The target is the molecular chaperone GrpE from Lachnospiraceae; the sequence shown may be one domain of it.

Target sequence: MSIPVMGNQQQKEMKTIRKRQITVKLSDADCDRLVDLCGRYNLGVGELLENFIGDLVGGTYSNGSDERAYAREWFERCWFSLQPEQTLLNHLLSWGYEPEDYLDMVDEIKDLRNQRKYVVNHPDEFTYPDEEKRSLKELVIDIEDALASMREDWHPEGKVHMSKEIRRIRKWKEEKQSLLE

Starting binder, a 71-residue minibinder: SNLTEEEKAQLYAEEEAELAEVEAAFAPILAEAGAEYARTGTKQSMFRWKIRIYMFRLKVYKIKIKYQKKL

Predicted starting complex, target first:
Amino acid sequence: MSIPVMGNQQQKEMKTIRKRQITVKLSDADCDRLVDLCGRYNLGVGELLENFIGDLVGGTYSNGSDERAYAREWFERCWFSLQPEQTLLNHLLSWGYEPEDYLDMVDEIKDLRNQRKYVVNHPDEFTYPDEEKRSLKELVIDIEDALASMREDWHPEGKVHMSKEIRRIRKWKEEKQSLLE
Amino acid sequence: SNLTEEEKAQLYAEEEAELAEVEAAFAPILAEAGAEYARTGTKQSMFRWKIRIYMFRLKVYKIKIKYQKKL
Repeated sequence: MSIPVMGNQQQKEMKTIRKRQITVKLSDADCDRLVDLCGRYNLGVGELLENFIGDLVGGTYSNGSDERAYAREWFERCWFSLQPEQTLLNHLLSWGYEPEDYLDMVDEIKDLRNQRKYVVNHPDEFTYPDEEKRSLKELVIDIEDALASMREDWHPEGKVHMSKEIRRIRKWKEEKQSLLE
Repeated sequence: SNLTEEEKAQLYAEEEAELAEVEAAFAPILAEAGAEYARTGTKQSMFRWKIRIYMFRLKVYKIKIKYQKKL
């Protein structure tokens, strides 16, 4: 008697399976080679990719633990895995933080600073109690501290351009959202 | 840190419990501030509602950061 493989979490993931769009840059020759390879085994190119992604990330269409080990070994030998750039995105993901939370806090502190500036410049429109004015200042400081806490142990080599780091995370988030639509 | 899978599961459960407490505590606060903005439509009530939202989200971020450092 075999035990069912699928738990509650796996069943939830199976329900979200649907067609996704991914854009890739391929030469004509590589397209021909890929279609020929798949055709020899009566396989669609999409089926090949579904299986490989399953083995790479341990997902729905994984072929098994051995196949996952081979996919991981391939990934770890690729140029992008050997010495990855020590970006803020790399740091946040490696330490298990959600880069979306970092972006949200960056945007929130900008908005709070603008709100504080507006309140200060328009005293006739706002009769805030001193407690609420203090809360705005404290909230800005606390968010700054939270951002700094997420950056702890991030040791980039060379000059850091935070605008580039933030843009990289935004591009990553946009790709994540696009894939999940 | 080098935690066992059992220790990690305990930390995840503790995190979920803390998040649930914060969500429950802030639900009436956010609802009240949102209702005030819906009723009045002023910039003042909008800013007060936004402040409450950010206070809530900051507590959530702090909990997530705390537990991620333990993991």

Nothing here comes from a binding measurement: the structures and every effect on binding are computed predictions.

## Variant 1: Ile51Leu

**Problem.** The starting design is the reference. Residue 51 lies on the binder's second helix, and the mutation swaps one nonpolar side chain for another of the same size. Rate Ile51Leu as positive, negative, or null for affinity.

**Solution.** Positive, most likely, and by a large margin in the prediction. Ile51 packs against the target's Leu136, and Leu51 does the same. The one listed gain is elsewhere: the binder's Gln44 now hydrogen-bonds to the target's Thr127. That bond may help, but the contacts do not account for so large a change. Ile51Leu is carried forward, and the design containing it becomes the reference.

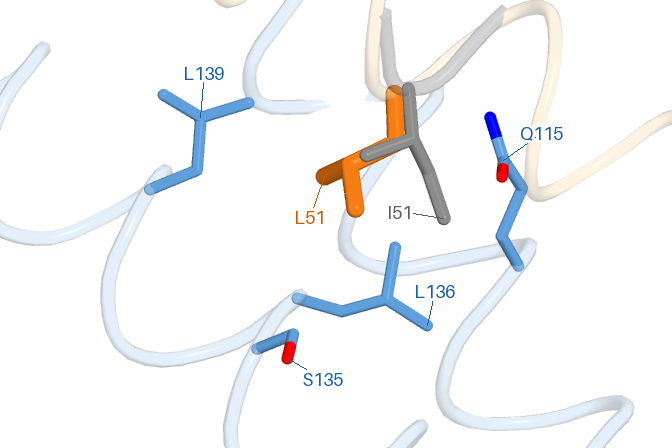
Close-up of Ile51Leu, with the old side chain in gray, the new one in orange, and target residues Gln115, Ser135, Leu136 and Leu139 in blue. The close-ups each come from a single predicted structure, whose polar contacts are dashed; some don't hold up in repeat predictions, and the text doesn't count them.

## Variant 2: Tyr61Glu

**Problem.** Residue 61 is on the same binder helix, two turns or so beyond residue 51. The mutation replaces a large aromatic side chain with a shorter, negatively charged one. Tyr61Glu: keep or toss, binding-wise?

**Solution.** Toss; predicted binding worsens greatly. In the reference, Tyr61 packs on the target's Asp101, Met105 and Glu108 and hydrogen-bonds to Glu108. With Glu61, the model finds no placement of the binder that it trusts, so there are no new contacts to read. The likely reason is charge: a glutamate here would face Asp101 and Glu108, which are acidic too. The reference stays as it was.

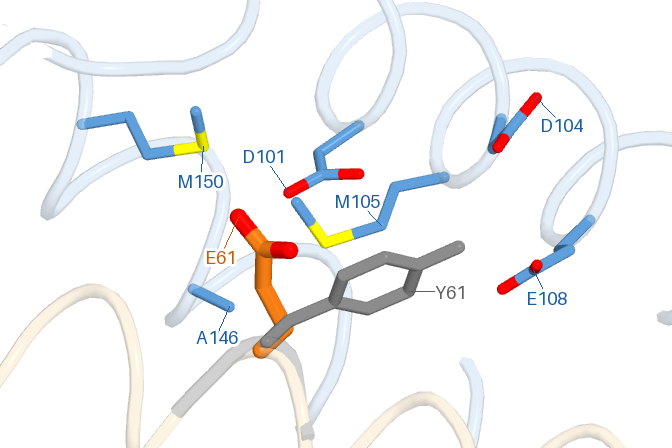
Close-up of Tyr61Glu, with the variant laid onto the earlier design's pose and target residues Asp101, Asp104, Met105, Glu108, Ala146 and Met150 drawn.

## Variant 3: Leu51Phe

**Problem.** Position 51 comes up again, now holding leucine. The mutation keeps the side chain nonpolar but makes it bulkier and aromatic. Is binding better after Leu51Phe, or not?

**Solution.** Not. It's worse, according to the prediction. Leu51 packs on the target's Leu136. In the variant the binder sits differently, and Phe51 lands on Asp101, Met105, Ala146 and Met150 instead. The larger ring may not suit the original placement, but with the whole pose changed, the contacts cannot show that directly. Leu51 remains in the reference.

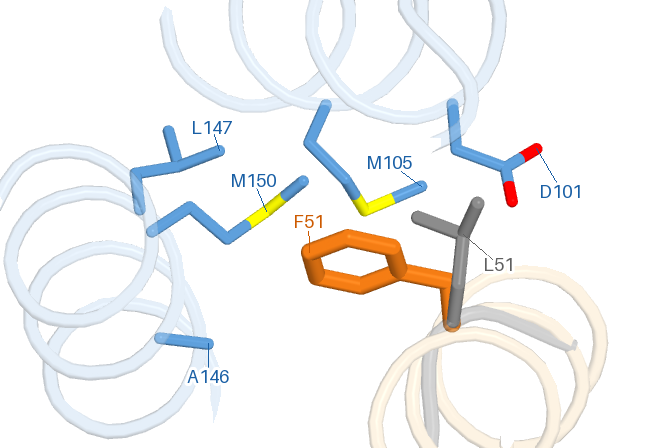
Close-up of Leu51Phe, with the old binder laid onto the new pose and target residues Asp101, Met105, Ala146, Leu147 and Met150 drawn.

## Variant 4: Gln44Arg

**Problem.** Residue 44 sits near the start of the binder's second helix. The mutation exchanges a neutral polar side chain for a longer, positively charged one. Real talk, is Gln44Arg bad news for binding?

**Solution.** Yes, predicted binding suffers badly. Gln44 packs on the target's Phe126 and hydrogen-bonds to Thr127, both to its backbone and to its side chain. In the variant the pose shifts, and Arg44 is left packing on Gly96 alone. The losses at Phe126 and Thr127 fit the poor result, and the greater length of arginine may be what disturbs them. The reference keeps Gln44.

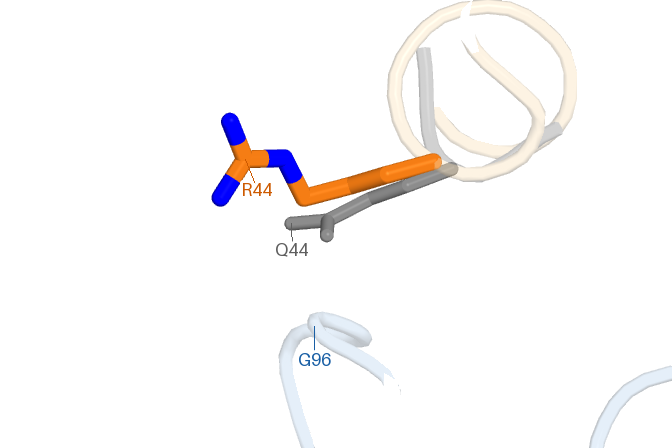
Close-up of Gln44Arg, with the old binder laid onto the new pose and target residue Gly96 drawn.

## Variant 5: Ile65Val

**Problem.** Residue 65 lies toward the far end of the binder's second helix. The mutation trims a nonpolar side chain by one carbon. Does Ile65Val improve complementarity at the interface with the target?

**Solution.** No, predicted binding is about unchanged. Ile65 packs on the target's Tyr97, Ala146 and Met150, while the shorter Val65 keeps only Tyr97. Elsewhere the binder's Tyr61 picks up Met150, but Gln44 loses its hydrogen bond to Thr127, Arg57 its salt bridge with Asp104, and Leu58 its packing on Ile143. Those losses would suggest a weaker design, so the contacts do not explain the level result. The reference is unchanged.

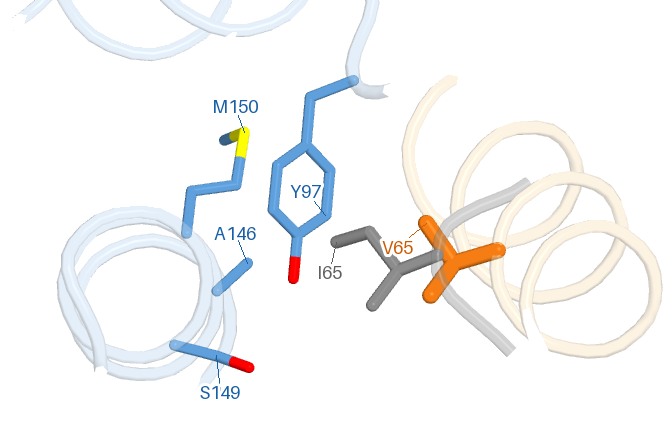
Close-up of Ile65Val, with target residues Tyr97, Ala146, Ser149 and Met150 drawn.

## Variant 6: Leu58Tyr

**Problem.** Residue 58 is midway along the interface stretch of the binder's second helix. The mutation replaces a nonpolar side chain with a larger aromatic one that carries a hydroxyl group. Rate Leu58Tyr as positive, negative, or null for affinity.

**Solution.** Negative, most likely, and strongly so in the prediction. Leu58 packs on the target's Leu139, Asp142 and Ile143. With Tyr58, the model cannot settle on a believable pose, so what replaces those contacts is unknown. Tyrosine brings both extra size and a polar group to a largely nonpolar spot, and this variant alone cannot separate the two. Leu58 stays in the reference.

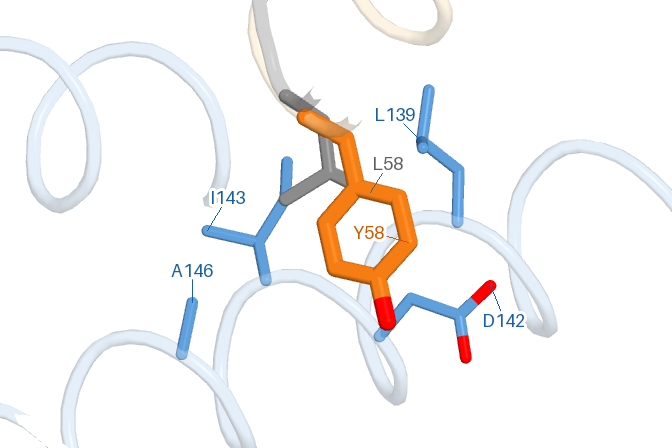
Close-up of Leu58Tyr, with the variant laid onto the earlier design's pose and target residues Leu139, Asp142, Ile143 and Ala146 drawn.

## Variant 7: Lys43Val

**Problem.** Residue 43 is at the beginning of the binder's second helix. The mutation removes a long, positively charged side chain and puts in a short nonpolar one. Lys43Val: keep or toss, binding-wise?

**Solution.** Keep; predicted binding improves, by a plain margin. Lys43 packs on the target's Tyr118. Val43 still packs there and also reaches Phe126. A nonpolar side chain probably suits these two aromatic neighbors better than a charged one does. Lys43Val is carried forward, so the reference now holds both Leu51 and Val43.

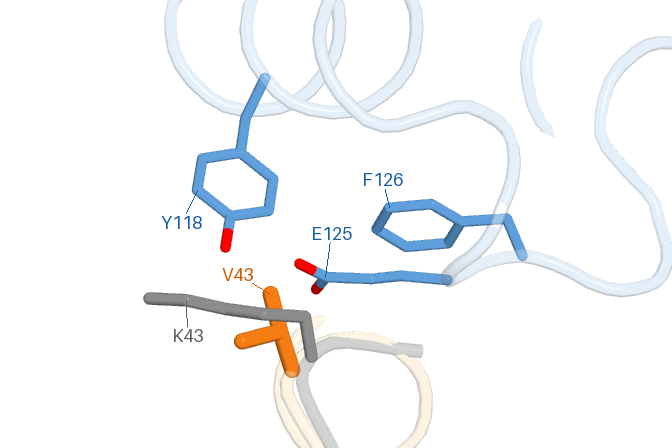
Close-up of Lys43Val, with target residues Tyr118, Glu125 and Phe126 drawn.

## Variant 8: Phe47Trp

**Problem.** Residue 47 is one helical turn after residue 43 on the binder. The mutation trades one aromatic side chain for a larger one. Is binding better after Phe47Trp, or not?

**Solution.** Not better; about unchanged in the prediction. Phe47 packs on the target's Gln115, Tyr118, Val119 and Phe126. Trp47 keeps all of these but Val119, and the binder's Gln44 gains packing on Thr127. Aromatic character is preserved and most of the contacts survive, which fits a level outcome. The reference keeps Phe47.

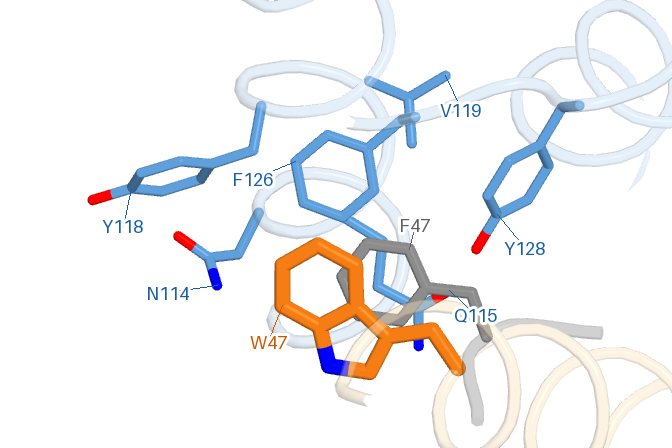
Close-up of Phe47Trp, with target residues Asn114, Gln115, Tyr118, Val119, Phe126 and Tyr128 drawn.

## Variant 9: Leu51Phe, with Val43 present

**Problem.** This is the same mutation as in variant 3, but the binder now has Val43 instead of Lys43. Real talk, is Leu51Phe bad news for binding in this setting?

**Solution.** No, it's neutral news: predicted binding stays about the same. Leu51 packs on the target's Leu136. Phe51 keeps that contact and adds Ser135 and Leu139. The added packing brings no predicted gain. Unlike in variant 3, the phenylalanine stays in the Leu136 neighborhood, so its effect seems to depend on the pose the binder adopts. Leu51 remains in the reference.

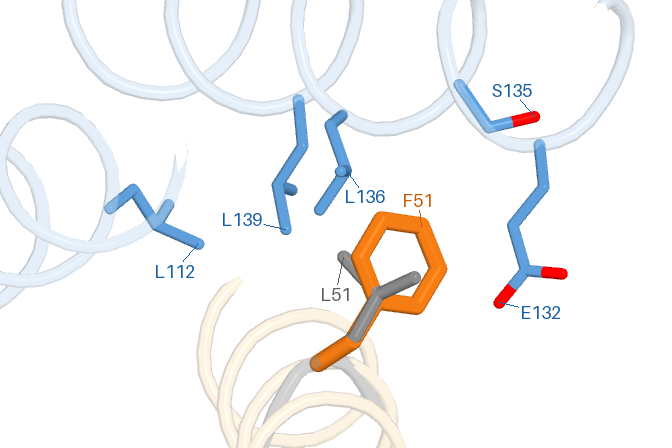
Close-up of Leu51Phe in the binder with Val43, with target residues Leu112, Glu132, Ser135, Leu136 and Leu139 drawn.

## Variant 10: Gln44Lys

**Problem.** Position 44 returns with a different positively charged side chain, lysine, in place of the neutral glutamine. Does Gln44Lys improve complementarity at the interface with the target?

**Solution.** No, predicted binding is about unchanged. Gln44 packs on the target's Phe126 and hydrogen-bonds to the backbone of Thr127. Lys44 also packs on Phe126 and hydrogen-bonds to Thr127, though no longer to its backbone. Elsewhere, the binder's Arg48 loses its salt bridge with Glu132. Keeping hold of both Phe126 and Thr127 probably explains the tolerance. Positive charge alone therefore does not explain the poor showing of Gln44Arg. The reference keeps Gln44.

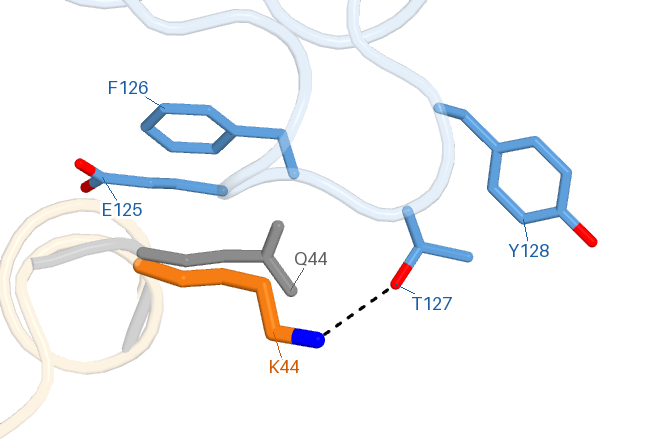
Close-up of Gln44Lys, with target residues Glu125, Phe126, Thr127 and Tyr128 drawn.

## Variant 11: Arg57Gln

**Problem.** Residue 57 is in the middle of the binder's second helix. The mutation removes a positive charge and leaves a shorter, neutral polar side chain. Rate Arg57Gln as positive, negative, or null for affinity.

**Solution.** Negative, most likely, with a large predicted loss. Arg57 forms a salt bridge with the target's Glu108. In the variant the binder adopts a different pose, where Gln57 packs on Tyr128 and Leu139 and hydrogen-bonds to Arg134. Neutral glutamine cannot form the salt bridge, and losing that charge pairing is the likeliest cause. Arg57 stays in the reference.

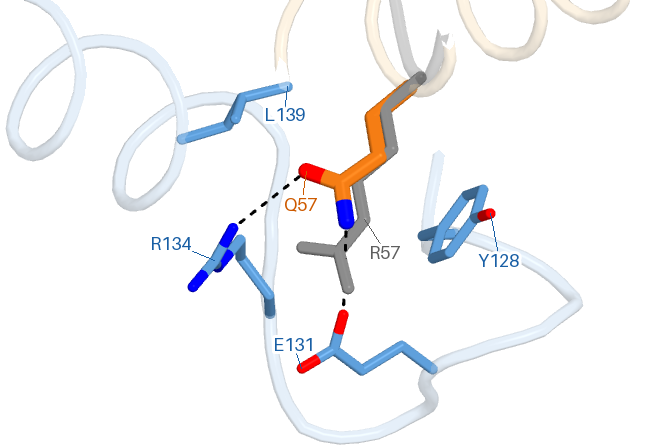
Close-up of Arg57Gln, with the old binder laid onto the new pose and target residues Tyr128, Glu131, Arg134 and Leu139 drawn.

## Variant 12: Arg48Lys

**Problem.** Residue 48 sits beside Phe47 on the binder's second helix. The mutation keeps the positive charge on a different side chain. Arg48Lys: keep or toss, binding-wise?

**Solution.** Either. Predicted binding is roughly unaffected. Arg48 packs on the target's Tyr128 and Glu132 and forms a salt bridge with Glu132. Lys48 only grazes Glu132, while the binder's Leu51 gains packing on Leu139. The contacts at position 48 thus seem to contribute little to the prediction. The reference keeps Arg48.

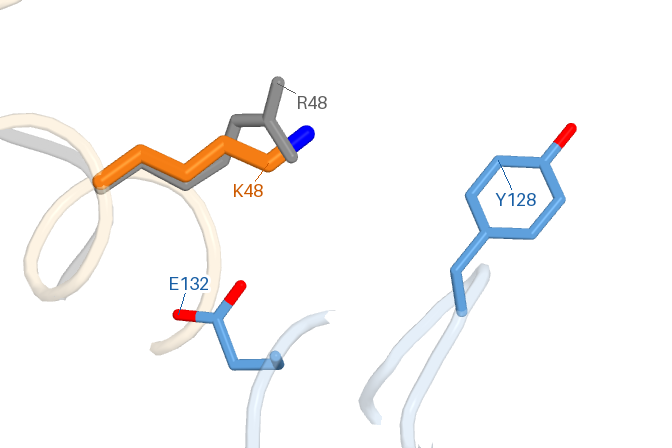
Close-up of Arg48Lys, with target residues Tyr128 and Glu132 drawn.

## Variant 13: Leu58Phe

**Problem.** Position 58 is tried again. Phenylalanine is aromatic like the tyrosine of variant 6, but has no hydroxyl group. Is binding better after Leu58Phe, or not?

**Solution.** Not better; about unchanged, by prediction. Leu58 and Phe58 both pack on the target's Leu139, Asp142 and Ile143. Around them, the binder's Tyr61 gains packing on Glu108 and Lys69 a hydrogen bond to Tyr97, while Met55 loses Leu139. Since an aromatic ring is tolerated, tyrosine's polar hydroxyl is the likelier problem in variant 6, though that variant was built with Lys43 rather than Val43. Leu58 stays.

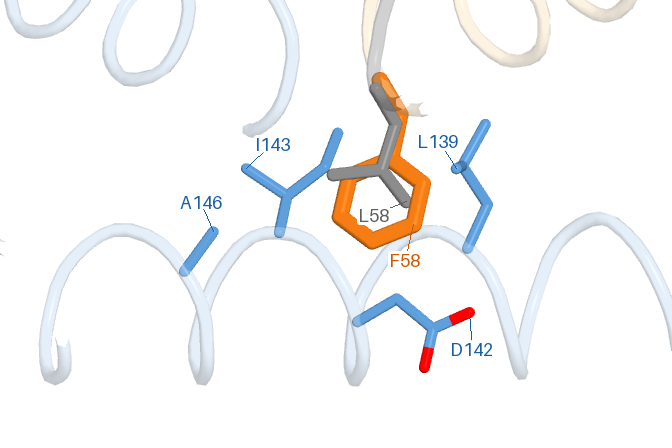
Close-up of Leu58Phe, with target residues Leu139, Asp142, Ile143 and Ala146 drawn.

## Variant 14: Tyr61His

**Problem.** Position 61 also returns. Histidine is smaller than tyrosine but still aromatic, and it does not carry glutamate's negative charge. Real talk, is Tyr61His bad news for binding?

**Solution.** No, it's neutral news: predicted binding holds about level. Tyr61 packs on the target's Asp101 and Met105 and hydrogen-bonds to Glu108. His61 keeps the packing and loses the hydrogen bond, while the binder's Leu51 gains packing on Leu139. An aromatic side chain without negative charge appears to be enough here. The reference keeps Tyr61.

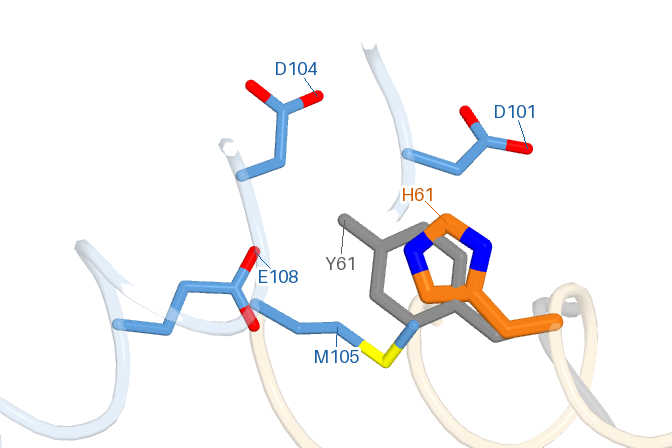
Close-up of Tyr61His, with target residues Asp101, Asp104, Met105 and Glu108 drawn.

## Variant 15: Lys69His

**Problem.** Residue 69 is near the binder's C-terminal end. The mutation replaces a long, positively charged side chain with a shorter aromatic one. Does Lys69His improve complementarity at the interface with the target?

**Solution.** No, predicted binding is about unchanged. Lys69 hydrogen-bonds to the target's Ser149, through both backbone and side chain, and forms a salt bridge with Glu152. His69 makes only marginal contact with Tyr97, Ser149 and Glu152. Losing so much at so little predicted cost suggests that this end of the helix matters less. Lys69 stays in the reference.

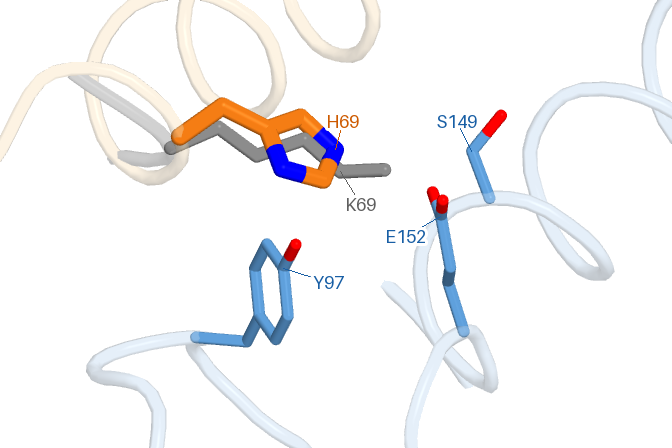
Close-up of Lys69His, with target residues Tyr97, Ser149 and Glu152 drawn.

## Variant 16: Lys69Arg

**Problem.** At the same position, arginine now replaces lysine and the positive charge is kept. Rate Lys69Arg as positive, negative, or null for affinity.

**Solution.** Null, most likely. Lys69 has its hydrogen bonds to the target's Ser149 and its salt bridge with Glu152; Arg69 keeps only the salt bridge. Retaining the charge pairing fits a level result, but the histidine variant was level without it, so the pairing does not seem essential. The reference is unchanged.

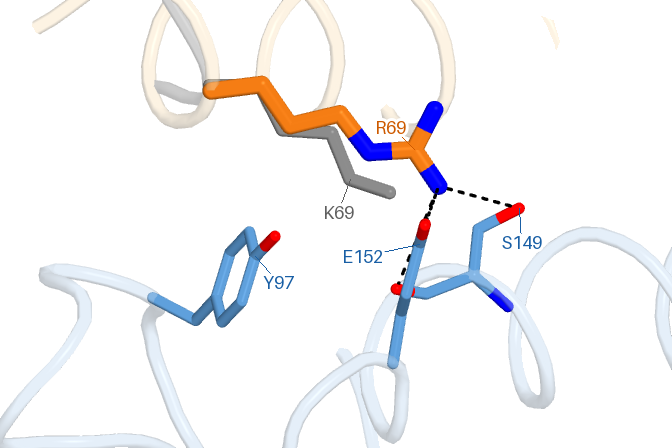
Close-up of Lys69Arg, with target residues Tyr97, Ser149 and Glu152 drawn.

## Variant 17: Phe47Tyr

**Problem.** Back at position 47, the mutation keeps the aromatic ring and adds a hydroxyl group. Phe47Tyr: keep or toss, binding-wise?

**Solution.** Either. Predicted binding is about the same. Phe47 and Tyr47 pack on the same target residues: Gln115, Tyr118, Val119 and Phe126. The hydroxyl makes no listed hydrogen bond, so it appears to be tolerated without adding anything. The reference keeps Phe47.

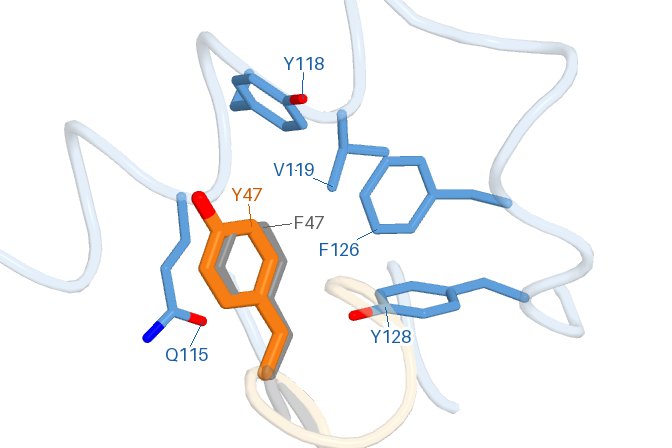
Close-up of Phe47Tyr, with target residues Gln115, Tyr118, Val119, Phe126 and Tyr128 drawn.

## Variant 18: Phe47Leu

**Problem.** At position 47 once more, the side chain stays nonpolar but loses its aromatic ring. Is binding better after Phe47Leu, or not?

**Solution.** Not. It's worse, in the prediction. Phe47 packs on the target's Gln115, Tyr118, Val119 and Phe126. In the variant the pose shifts, and Leu47 packs on Tyr97, Ala146 and Ser149 instead. Tryptophan and tyrosine both held their place here, so the missing aromatic ring is the likely cause. Phe47 stays.

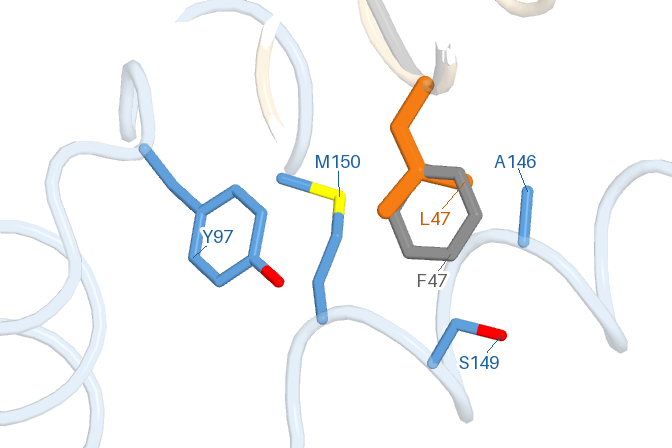
Close-up of Phe47Leu, with the old binder laid onto the new pose and target residues Tyr97, Ala146, Ser149 and Met150 drawn.

## The best design

The best design overall is the starting binder with Ile51Leu + Lys43Val. It is predicted to bind far better than the start, and its modelled interface is a confident one.

Final binder sequence: SNLTEEEKAQLYAEEEAELAEVEAAFAPILAEAGAEYARTGTVQSMFRWKLRIYMFRLKVYKIKIKYQKKL

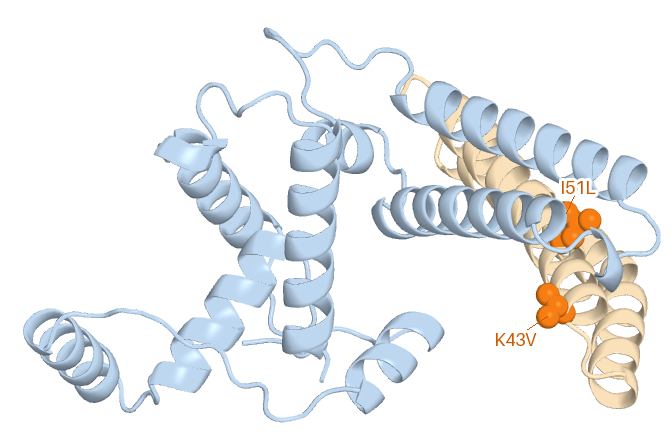
The whole final complex, with the target in pale blue, the binder in pale orange, and the side chains that differ from the start as orange spheres.

## What this target wants from a binder

The predictions favor a single binder helix that matches nonpolar and aromatic side chains to the target's greasy patches and positive charges to its acidic ones.

At position 43, a small nonpolar side chain is favored over lysine beside Tyr118 and Phe126. Position 47 wants an aromatic ring: phenylalanine, tryptophan and tyrosine come out level, and leucine worse. Position 51 favors leucine over isoleucine, for reasons the contacts leave unclear; phenylalanine there is worse in one background and neutral in the other. Position 58 accepts leucine or phenylalanine, but tyrosine is best avoided.

Position 57 favors arginine, facing Glu108; neutral glutamine is predicted to be costly. At position 61, tyrosine or histidine serves, while glutamate, set among acidic target residues, does not. At position 44, glutamine and lysine are tolerated and arginine is not, although arginine was tried only before Val43 was in place.

Positions 48, 65 and 69 are forgiving of the changes tried. Lys50 and Lys64 also pair with acidic target residues, and Tyr54 contacts Glu108, Asp111 and Leu112, but none of these three was varied, so their importance remains an expectation.